Researcher: The target is the bacterial endoribonuclease YbeY, with this sequence: MALSFRNQQKIIPIDTRTLRKTQQRLLAALDCRNCELSVRIVDDAHIRRLNAQYRGIDRPTDVLAFPMREGAFAHLHPQLLGDIVISAETAQRQAHARRHSLTAELTHLLIHGTLHLLGYDHEISPVDARLMRAKERDLWRLVAPMVMVSAERQSPAPQRQPSTPGRQSEP

The starting nanobody is: QLQLVESGGGLVQAGGSLRLSCTASGSPVNMGWFRQGPGKEREFVAYIRLIGSATYYADSVKGRFTISRDNAKNTLYLQMNSLKSEDTAVYYCAAQYISDPNSGVWGKGTRVTVSS

A model of the two together, with the target as the first chain:
């Protein structure tokens, strides 16, 4: 198959089956069912090394995308999108901060990375950023039902609100 | 400044072997080899994607050529076996870097001549 999806870390449990199916659905929706794409889920140490080596930034990041769309090799295999590398550890911290499941956060990172491989870029102009965000929302709506089912199986305790500062500390 | 330096070219009899080397500065994400024979356009030979370590070959060299990289030495190799007169060309190393989205950095080339 054209999609290579590999979990290369053991620190954070992830639902690889759901994520692989989600990525296949994303490619189909983008008219890229036959595109070749590599996705790797790694730990913070691994992605930190890649970030330092390729971007000059010696710290973890959530996702790195390596597009094959331009340069000396781009025309050789037009179906080849490139590579996405995601840190499960950074994704887990972001999922917690954003109060949604790890599977949901990983899915958002897959959508974001896939759109970058296809040439969307939120840093060129406000118009381009708006187009990319709109496409991200559409793709999220498409895959959310399958991701929500998996997230329920993996959800931690429901969010807690009794320490909401203003409400509880006021008589 | 990004630089690629090829070596290993020379004269070899048909059926023989050569190993080309290319040393790259910086951290390319893709590296490969192209060649240009007498009176021909530059054509693809082989490349490697360094993140996934996947390799790709032109049909004309599959089974005879092997591309590899030594990460410790930042060096790309092309092992060329069972050479044919049709393999006579100037061989160019090429690299792509993430920091230059229109990039193709090319070496100056190394000549391979296959005599019958």
């Amino acid at each position: 198959m054209a999609l290579s999806f590999r979990n290369q870390q053991k620190i954070i449990p992830i639902d690889t089956r759901t994520l692989r199916k989600t990525q296949q659905r994303l490619l189909a929706a983008l008219d890229c069912r036959n595109c070749e794409l590599s996705v790797r889920i790694v730990d913070d140490a691994h992605i930190r090394r890649l970030n330092a080596q390729y971007r000059g930034i010696d710290r973890p990041t959530d996702v790195l995308a390596f597009p094959m769309r331009e340069g000396a090799f781009a025309h050789l295999h037009p179906q080849l999108l490139g590579d996405i590398v995601i840190s499960a550890e950074t994704a887990q911290r972001q999922a917690h901060a954003r109060r949604h499941s790890l599977t949901a956060e990983l899915t958002h990172l897959l959508i974001h990375g896939t759109l970058h491989l296809l040439g969307y870029d939120h840093e060129i102009s406000p118009v381009d950023a708006r187009l990319m965000r709109a496409k991200e929302r559409d793709l999220w709506r498409l895959v959310a039902p399958m991701v929500m089912v998996s997230a329920e199986r993996q959800s931690p305790a429901p969010q807690r609100q009794p320490s909401t500062p203003g409400r509880q500390s006021e008589p | 400044q990004l630089q690629l330096v090829e070596s290993g070219g020379g004269l070899v009899q048909a059926g023989g072997s050569l190993r080309l080397s290319c040393t790259a500065s910086g951290s390319p994400v893709n590296m490969g080899w192209f060649r240009q024979g007498p009176g021909k356009e530059r054509e693809f030979v082989a490349y490697i994607r360094l993140i996934g370590s996947a390799t790709y070959y032109a049909d004309s060299v599959k089974g005879r050529f092997t591309i590899s990289r030594d990460n410790a030495k930042n060096t790309l190799y092309l092992q060329m076996n069972s050479l044919k007169s049709e393999d006579t060309a100037v061989y160019y190393c090429a690299a792509q870097y993430i920091s230059d989205p229109n990039s193709g950095v090319w070496g100056k080339g190394t000549r391979v001549t296959v005599s019958s």

Modeller: All the structures and outcomes here come from computed predictions, not from measurements of binding.

Researcher: Numbering each chain sequentially, what does I51H+G52D do to the nanobody?

Modeller: I51H+G52D is predicted to be very harmful. In the parent sequence, binder I51 rests against target Y54, F66 and D83, while binder G52 grazes D83. The candidate cannot be placed reliably, so its contacts are unknown. A polar ring may suit that aromatic patch poorly, and an aspartate may repel D83, but the two effects cannot be separated.

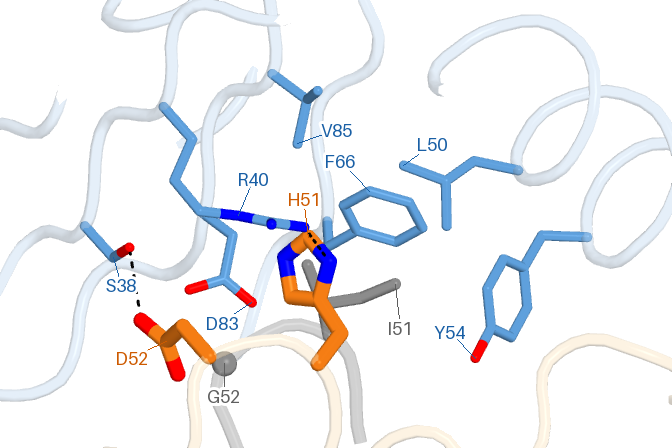
I51H+G52D is shown with old side chains in gray, new ones in orange, and target residues, including Y54, F66 and D83, in blue. The close-ups each come from a single predicted structure, whose polar contacts are dashed; a bond that most other predictions lack is treated as absent in the text.

Researcher: What about A54Y?

Modeller: With A54Y, the nanobody is expected to be a weaker binder. The alanine makes no consistent target contact. The tyrosine only brushes target S4 and S38, and binder Y56 loses its hydrogen bond to target E36. The added bulk seems to disturb a nearby interaction for little return.

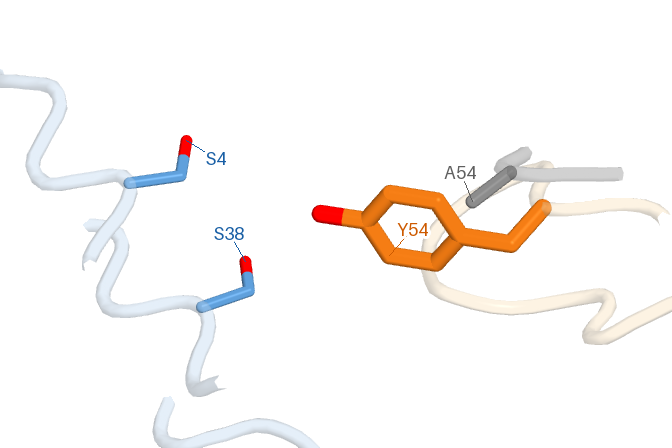
A54Y is shown with target S4 and S38.

Researcher: How does Y47S+I51V fare?

Modeller: Y47S+I51V is predicted to be harmful. Binder Y47 normally lies against target M68, F73, L76 and H77, and hydrogen-bonds to H77. There is no dependable model of the new complex, but both substitutions shrink side chains with broad contacts, so either could leave a gap.

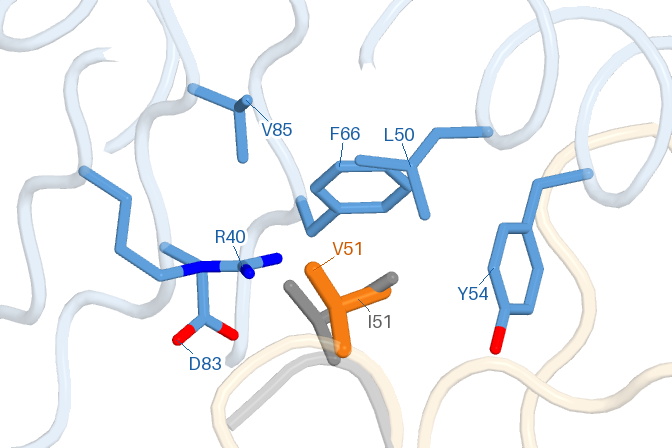
I51V is shown with target L50, Y54, F66 and D83.

Researcher: And I51A+G52L?

Modeller: That candidate is expected to be a weaker binder. Its placement is uncertain too. Alanine probably cannot reach across target Y54 and F66 as isoleucine does, and leucine may crowd target D83, though neither substitution is seen alone.

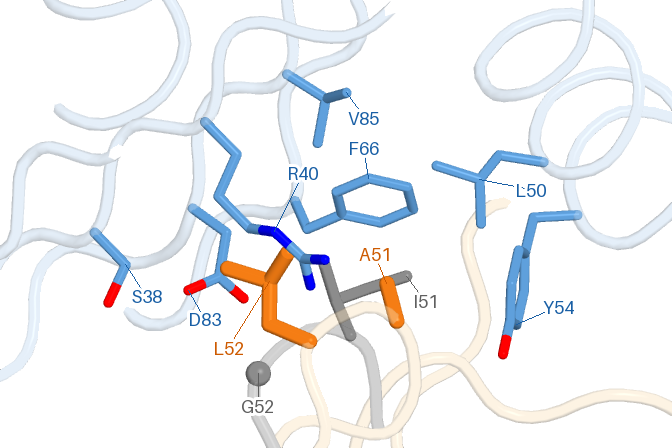
I51A+G52L appears beside target Y54, F66 and D83.

Researcher: What happens with V29I?

Modeller: V29I is predicted to be harmless, with no clear benefit, so the parent sequence stays. Valine touches target Y54 and F66, whereas isoleucine keeps only Y54. Elsewhere, binder R49 gains a hydrogen bond to the backbone of target G82. The gain and loss may roughly cancel.

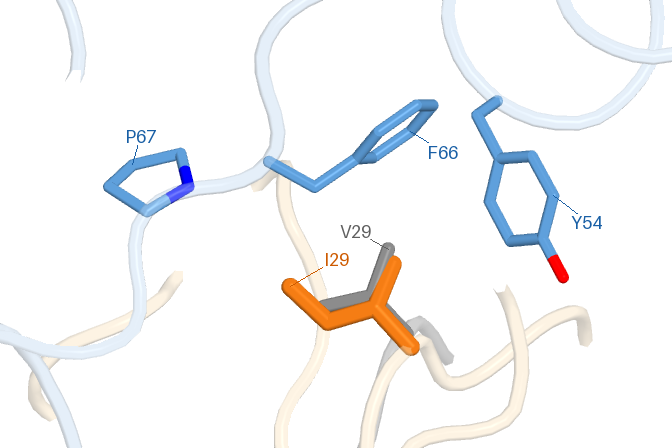
V29I is shown with target Y54, F66 and P67.

Researcher: What does G32S+I98E do?

Modeller: G32S+I98E is expected to make a much weaker binder. In the parent sequence, binder G32 just reaches target F73, and binder I98 sits against target Y54 and F66. No reliable arrangement emerges for the candidate. Burying a negative charge against those rings is a plausible cost, although the serine could also contribute.

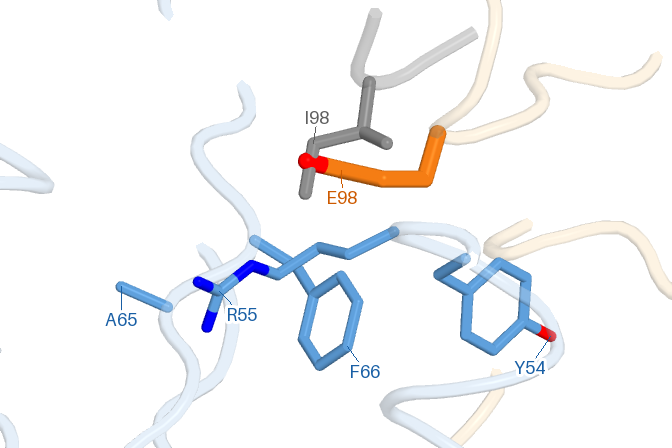
I98E is shown with target Y54, R55, A65 and F66.

Researcher: How about S27Q+G104R?

Modeller: The pair is predicted to be harmful. Binder Q27 still touches target Q53 and Y54 but lacks the serine's hydrogen bond to the Q53 backbone. Where binder G104 hardly meets target A72, arginine lies against A72 and F73 and hydrogen-bonds to the A72 backbone and target H75. Extra contacts need not bring a net gain, perhaps because long polar side chains are costly to immobilize and strip of water.

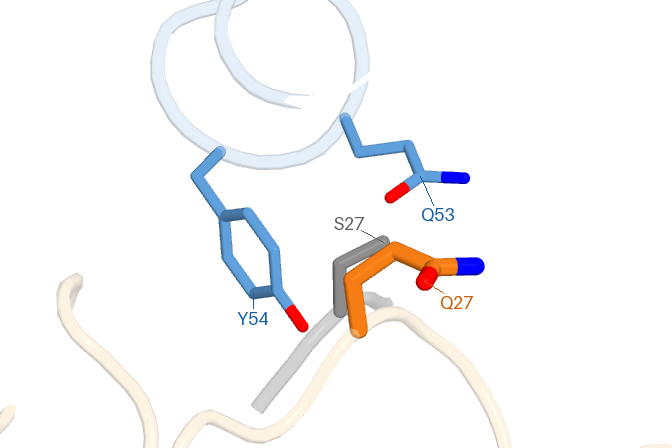
S27Q appears with target Q53 and Y54.

Researcher: What is the result for I51T?

Modeller: I51T is predicted to be highly harmful. The isoleucine's contacts with target Y54, F66 and D83 give way to a complex that cannot be modelled with confidence. Threonine is branched like isoleucine but smaller and polar, so this single substitution suggests that the site needs hydrophobic bulk.

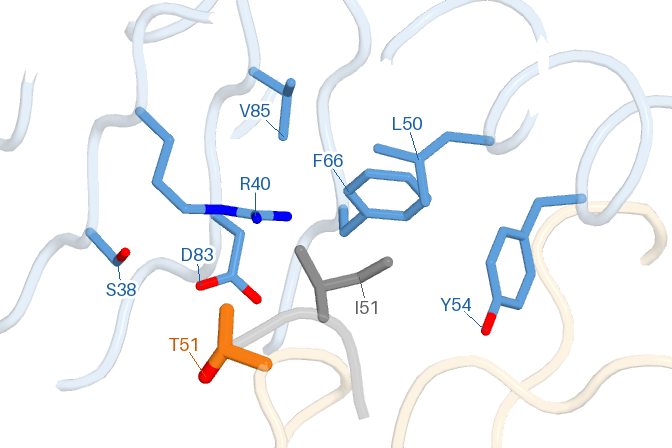
I51T is shown among target L50, Y54, F66, D83 and V85.

Researcher: And G52S?

Modeller: The G52S candidate is expected to be a much stronger binder, and it becomes the parent sequence. Glycine only skims target D83, while serine hydrogen-bonds to it. The backbone of binder P28 also gains a hydrogen bond to target Y54, and binder R49 meets target G82. A small hydroxyl side chain appears able to reach the carboxylate without crowding its neighbours.

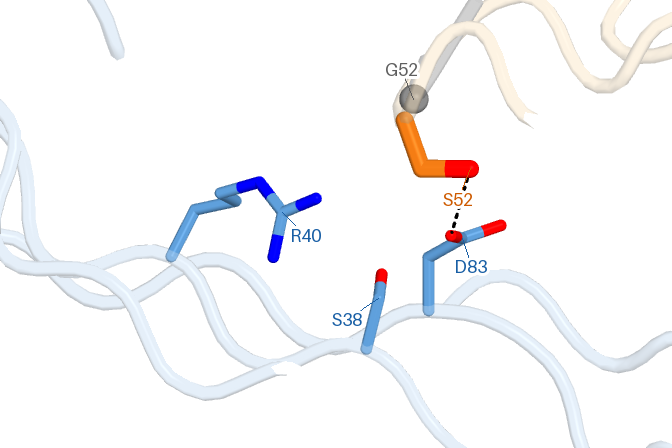
G52S is shown with target S38, R40 and D83.

Researcher: On that parent sequence, what does N30T+G104A do?

Modeller: N30T+G104A is predicted to be helpful, and both substitutions are carried forward. Their own contacts do not explain why: binder residue 30 still touches target F73, and residue 104 still just grazes target A72. Binder P101 gains a backbone-to-backbone hydrogen bond with A72, while binder R49 loses contact with target G82. The loop around P101 may settle better, but neither substitution can take the credit alone.

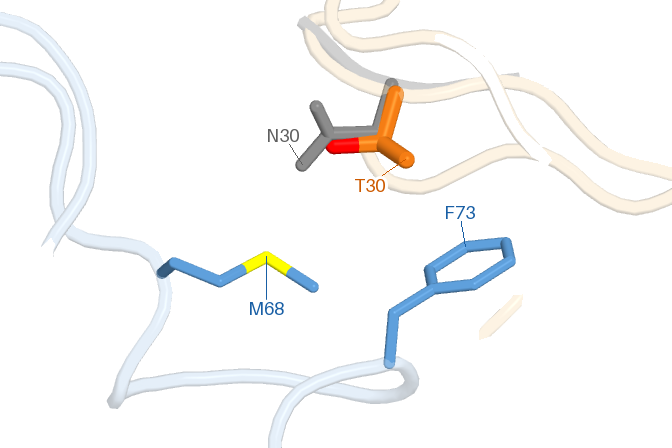
N30T appears with target M68 and F73.

Researcher: How does V29I+Q96V compare?

Modeller: V29I+Q96V is expected to give a stronger binder, and this becomes the parent sequence. Binder I29 keeps the valine's contacts with target Y54 and F66. Binder V96 stays against target F73, giving up the glutamine's contact with target G71 and its hydrogen bond to the target E70 backbone. Binder A104 now meets F73 as well, suggesting a snugger nonpolar seat for that ring. V29I alone makes little difference, but that is in another parent sequence, so Q96V is not established as the cause.

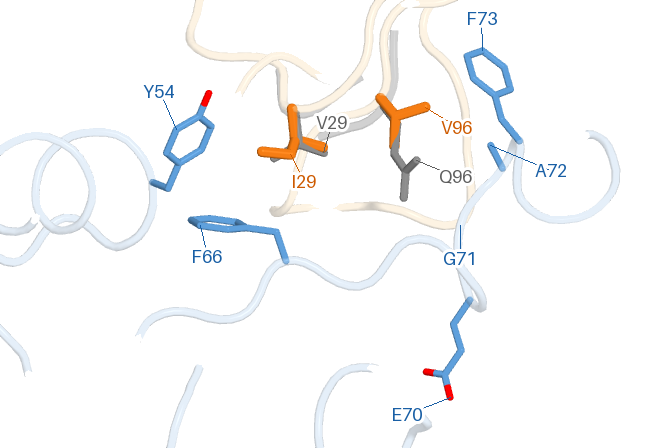
V29I+Q96V is shown with target Y54, F66, E70 and F73.

Researcher: What about P101H?

Modeller: P101H is predicted to be harmful. The proline's backbone hydrogen-bonds to that of target A72. With histidine, the bond moves to target G71 and the residue leans on target E70. Binder I29 also loses target F66, and binder A104 loses target F73. Proline's rigidity may hold the loop in a shape that supports this packing.

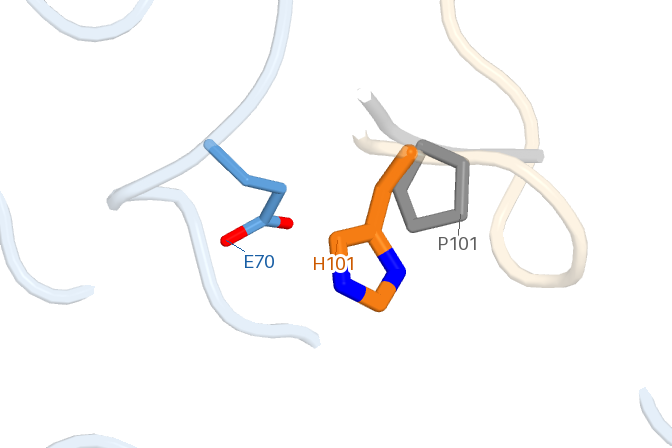
P101H appears beside target E70.

Researcher: What comes of S27I+I98Y?

Modeller: S27I+I98Y is predicted to be harmless but no improvement, and it is not kept. Binder residue 27 trades contact with target Q53 for target Y54. Binder Y98 retains the isoleucine's contacts with target Y54 and F66 and adds target R55. An aromatic ring seems acceptable there, although the two substitutions could be offsetting each other.

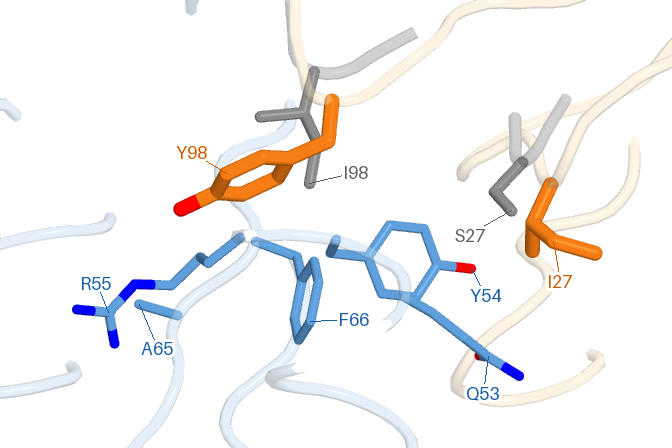
S27I+I98Y is shown with target Q53, Y54, R55 and F66.

Researcher: And R49Q?

Modeller: A weaker binder is expected from R49Q. Binder R49 forms a salt bridge with target D83 and a hydrogen bond to the backbone of target F66. Glutamine loses both, though it still lies against target M68 and L80. Binder I29, I51 and Y56 also lose packing against target F66, L50 and E36, respectively. Arginine's charge and reach probably help anchor the surrounding interface.

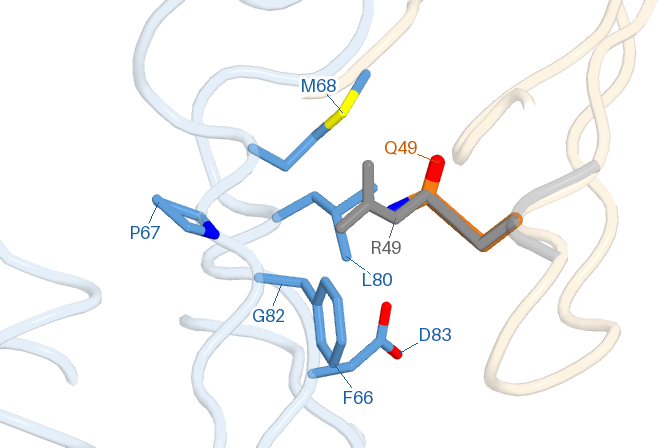
R49Q is shown with target F66, M68, L80 and D83.

Researcher: What does S52T do?

Modeller: S52T is predicted to be very harmful. Threonine keeps the serine's hydrogen bond to target D83 and adds packing against target S38, R40 and D83. However, binder R49 loses target L80, binder I51 loses D83, and binder Y56 no longer hydrogen-bonds to target E36. The extra methyl group may wedge these neighbours away.

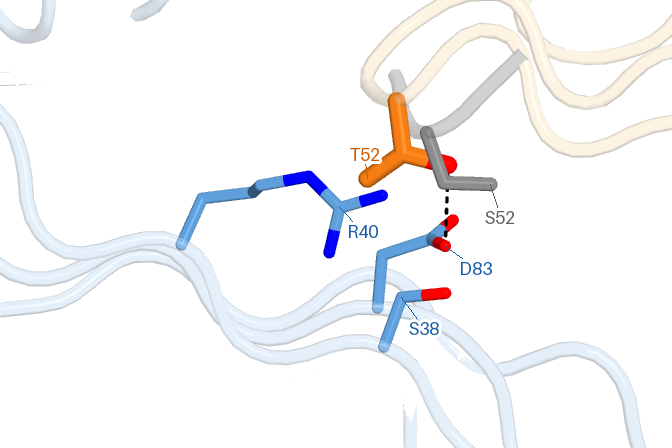
S52T appears with target S38, R40 and D83.

Researcher: How does S52R fare?

Modeller: With S52R, the candidate is expected to be a far weaker binder. Arginine replaces the hydrogen bond to target D83 with a salt bridge and touches target S38. More distant contacts shift: binder S27 gains a hydrogen bond to the target Q53 backbone, binder I98 reaches target R55, and the backbone bond of binder P101 moves from target A72 to G71. Meanwhile, binder P28 loses its bond to target Y54, and binder A104 leaves target F73. The charge suits D83, but the bulk probably forces a poorer overall fit.

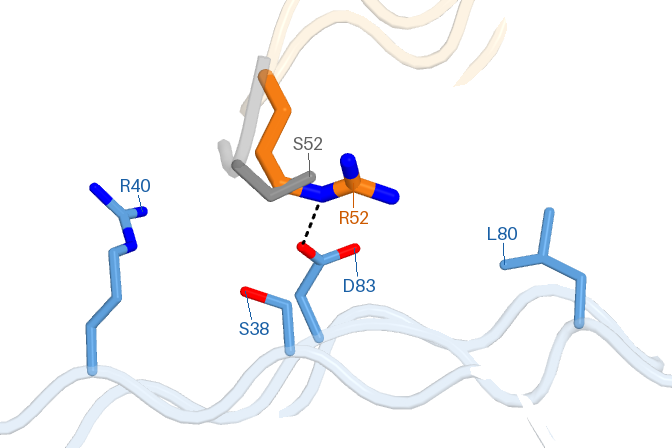
S52R is shown with target S38, R40, L80 and D83.

Researcher: Which candidate is best overall?

Modeller: The one carrying V29I+N30T+G52S+Q96V+G104A. It is expected to be a much stronger binder than the starting nanobody, and its interface is predicted with confidence. Its sequence is: QLQLVESGGGLVQAGGSLRLSCTASGSPITMGWFRQGPGKEREFVAYIRLISSATYYADSVKGRFTISRDNAKNTLYLQMNSLKSEDTAVYYCAAVYISDPNSAVWGKGTRVTVSS

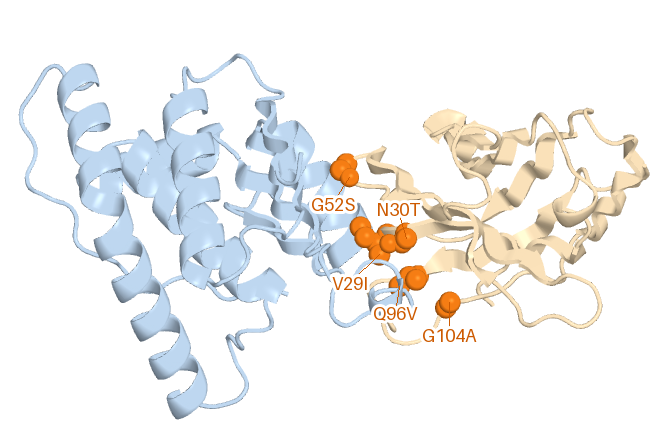
The whole final complex is shown with the target in pale blue, the binder in pale orange, and side chains that differ from the start as orange spheres.

Researcher: What does this target want from a binder?

Modeller: The predictions favor nonpolar cover for two patches. Target Y54 and F66 take binder I29, I51 and I98, with the clearest evidence for isoleucine at 51. Target F73 is surrounded by the compact binder residues T30, A94, V96 and A104 and the aromatics F34 and Y47. Those two rings, with binder F44, also cover target L76.

They also favor well-fitted polar partners. Target D83 takes a salt bridge from arginine at binder position 49 and a hydrogen bond from serine at 52. Binder Y47 and Y56 hydrogen-bond to target H77 and E36, respectively, and proline at 101 pairs its backbone with target A72.

On the binder, the predictions argue against a smaller or polar residue at 51, side chains bulkier than serine at 52, tyrosine at 54, and giving up R49 or P101. A negative charge at 98 and a small residue at 47 are also suspect, though each appears only alongside another substitution. A new contact seems worthwhile mainly when the surrounding packing survives.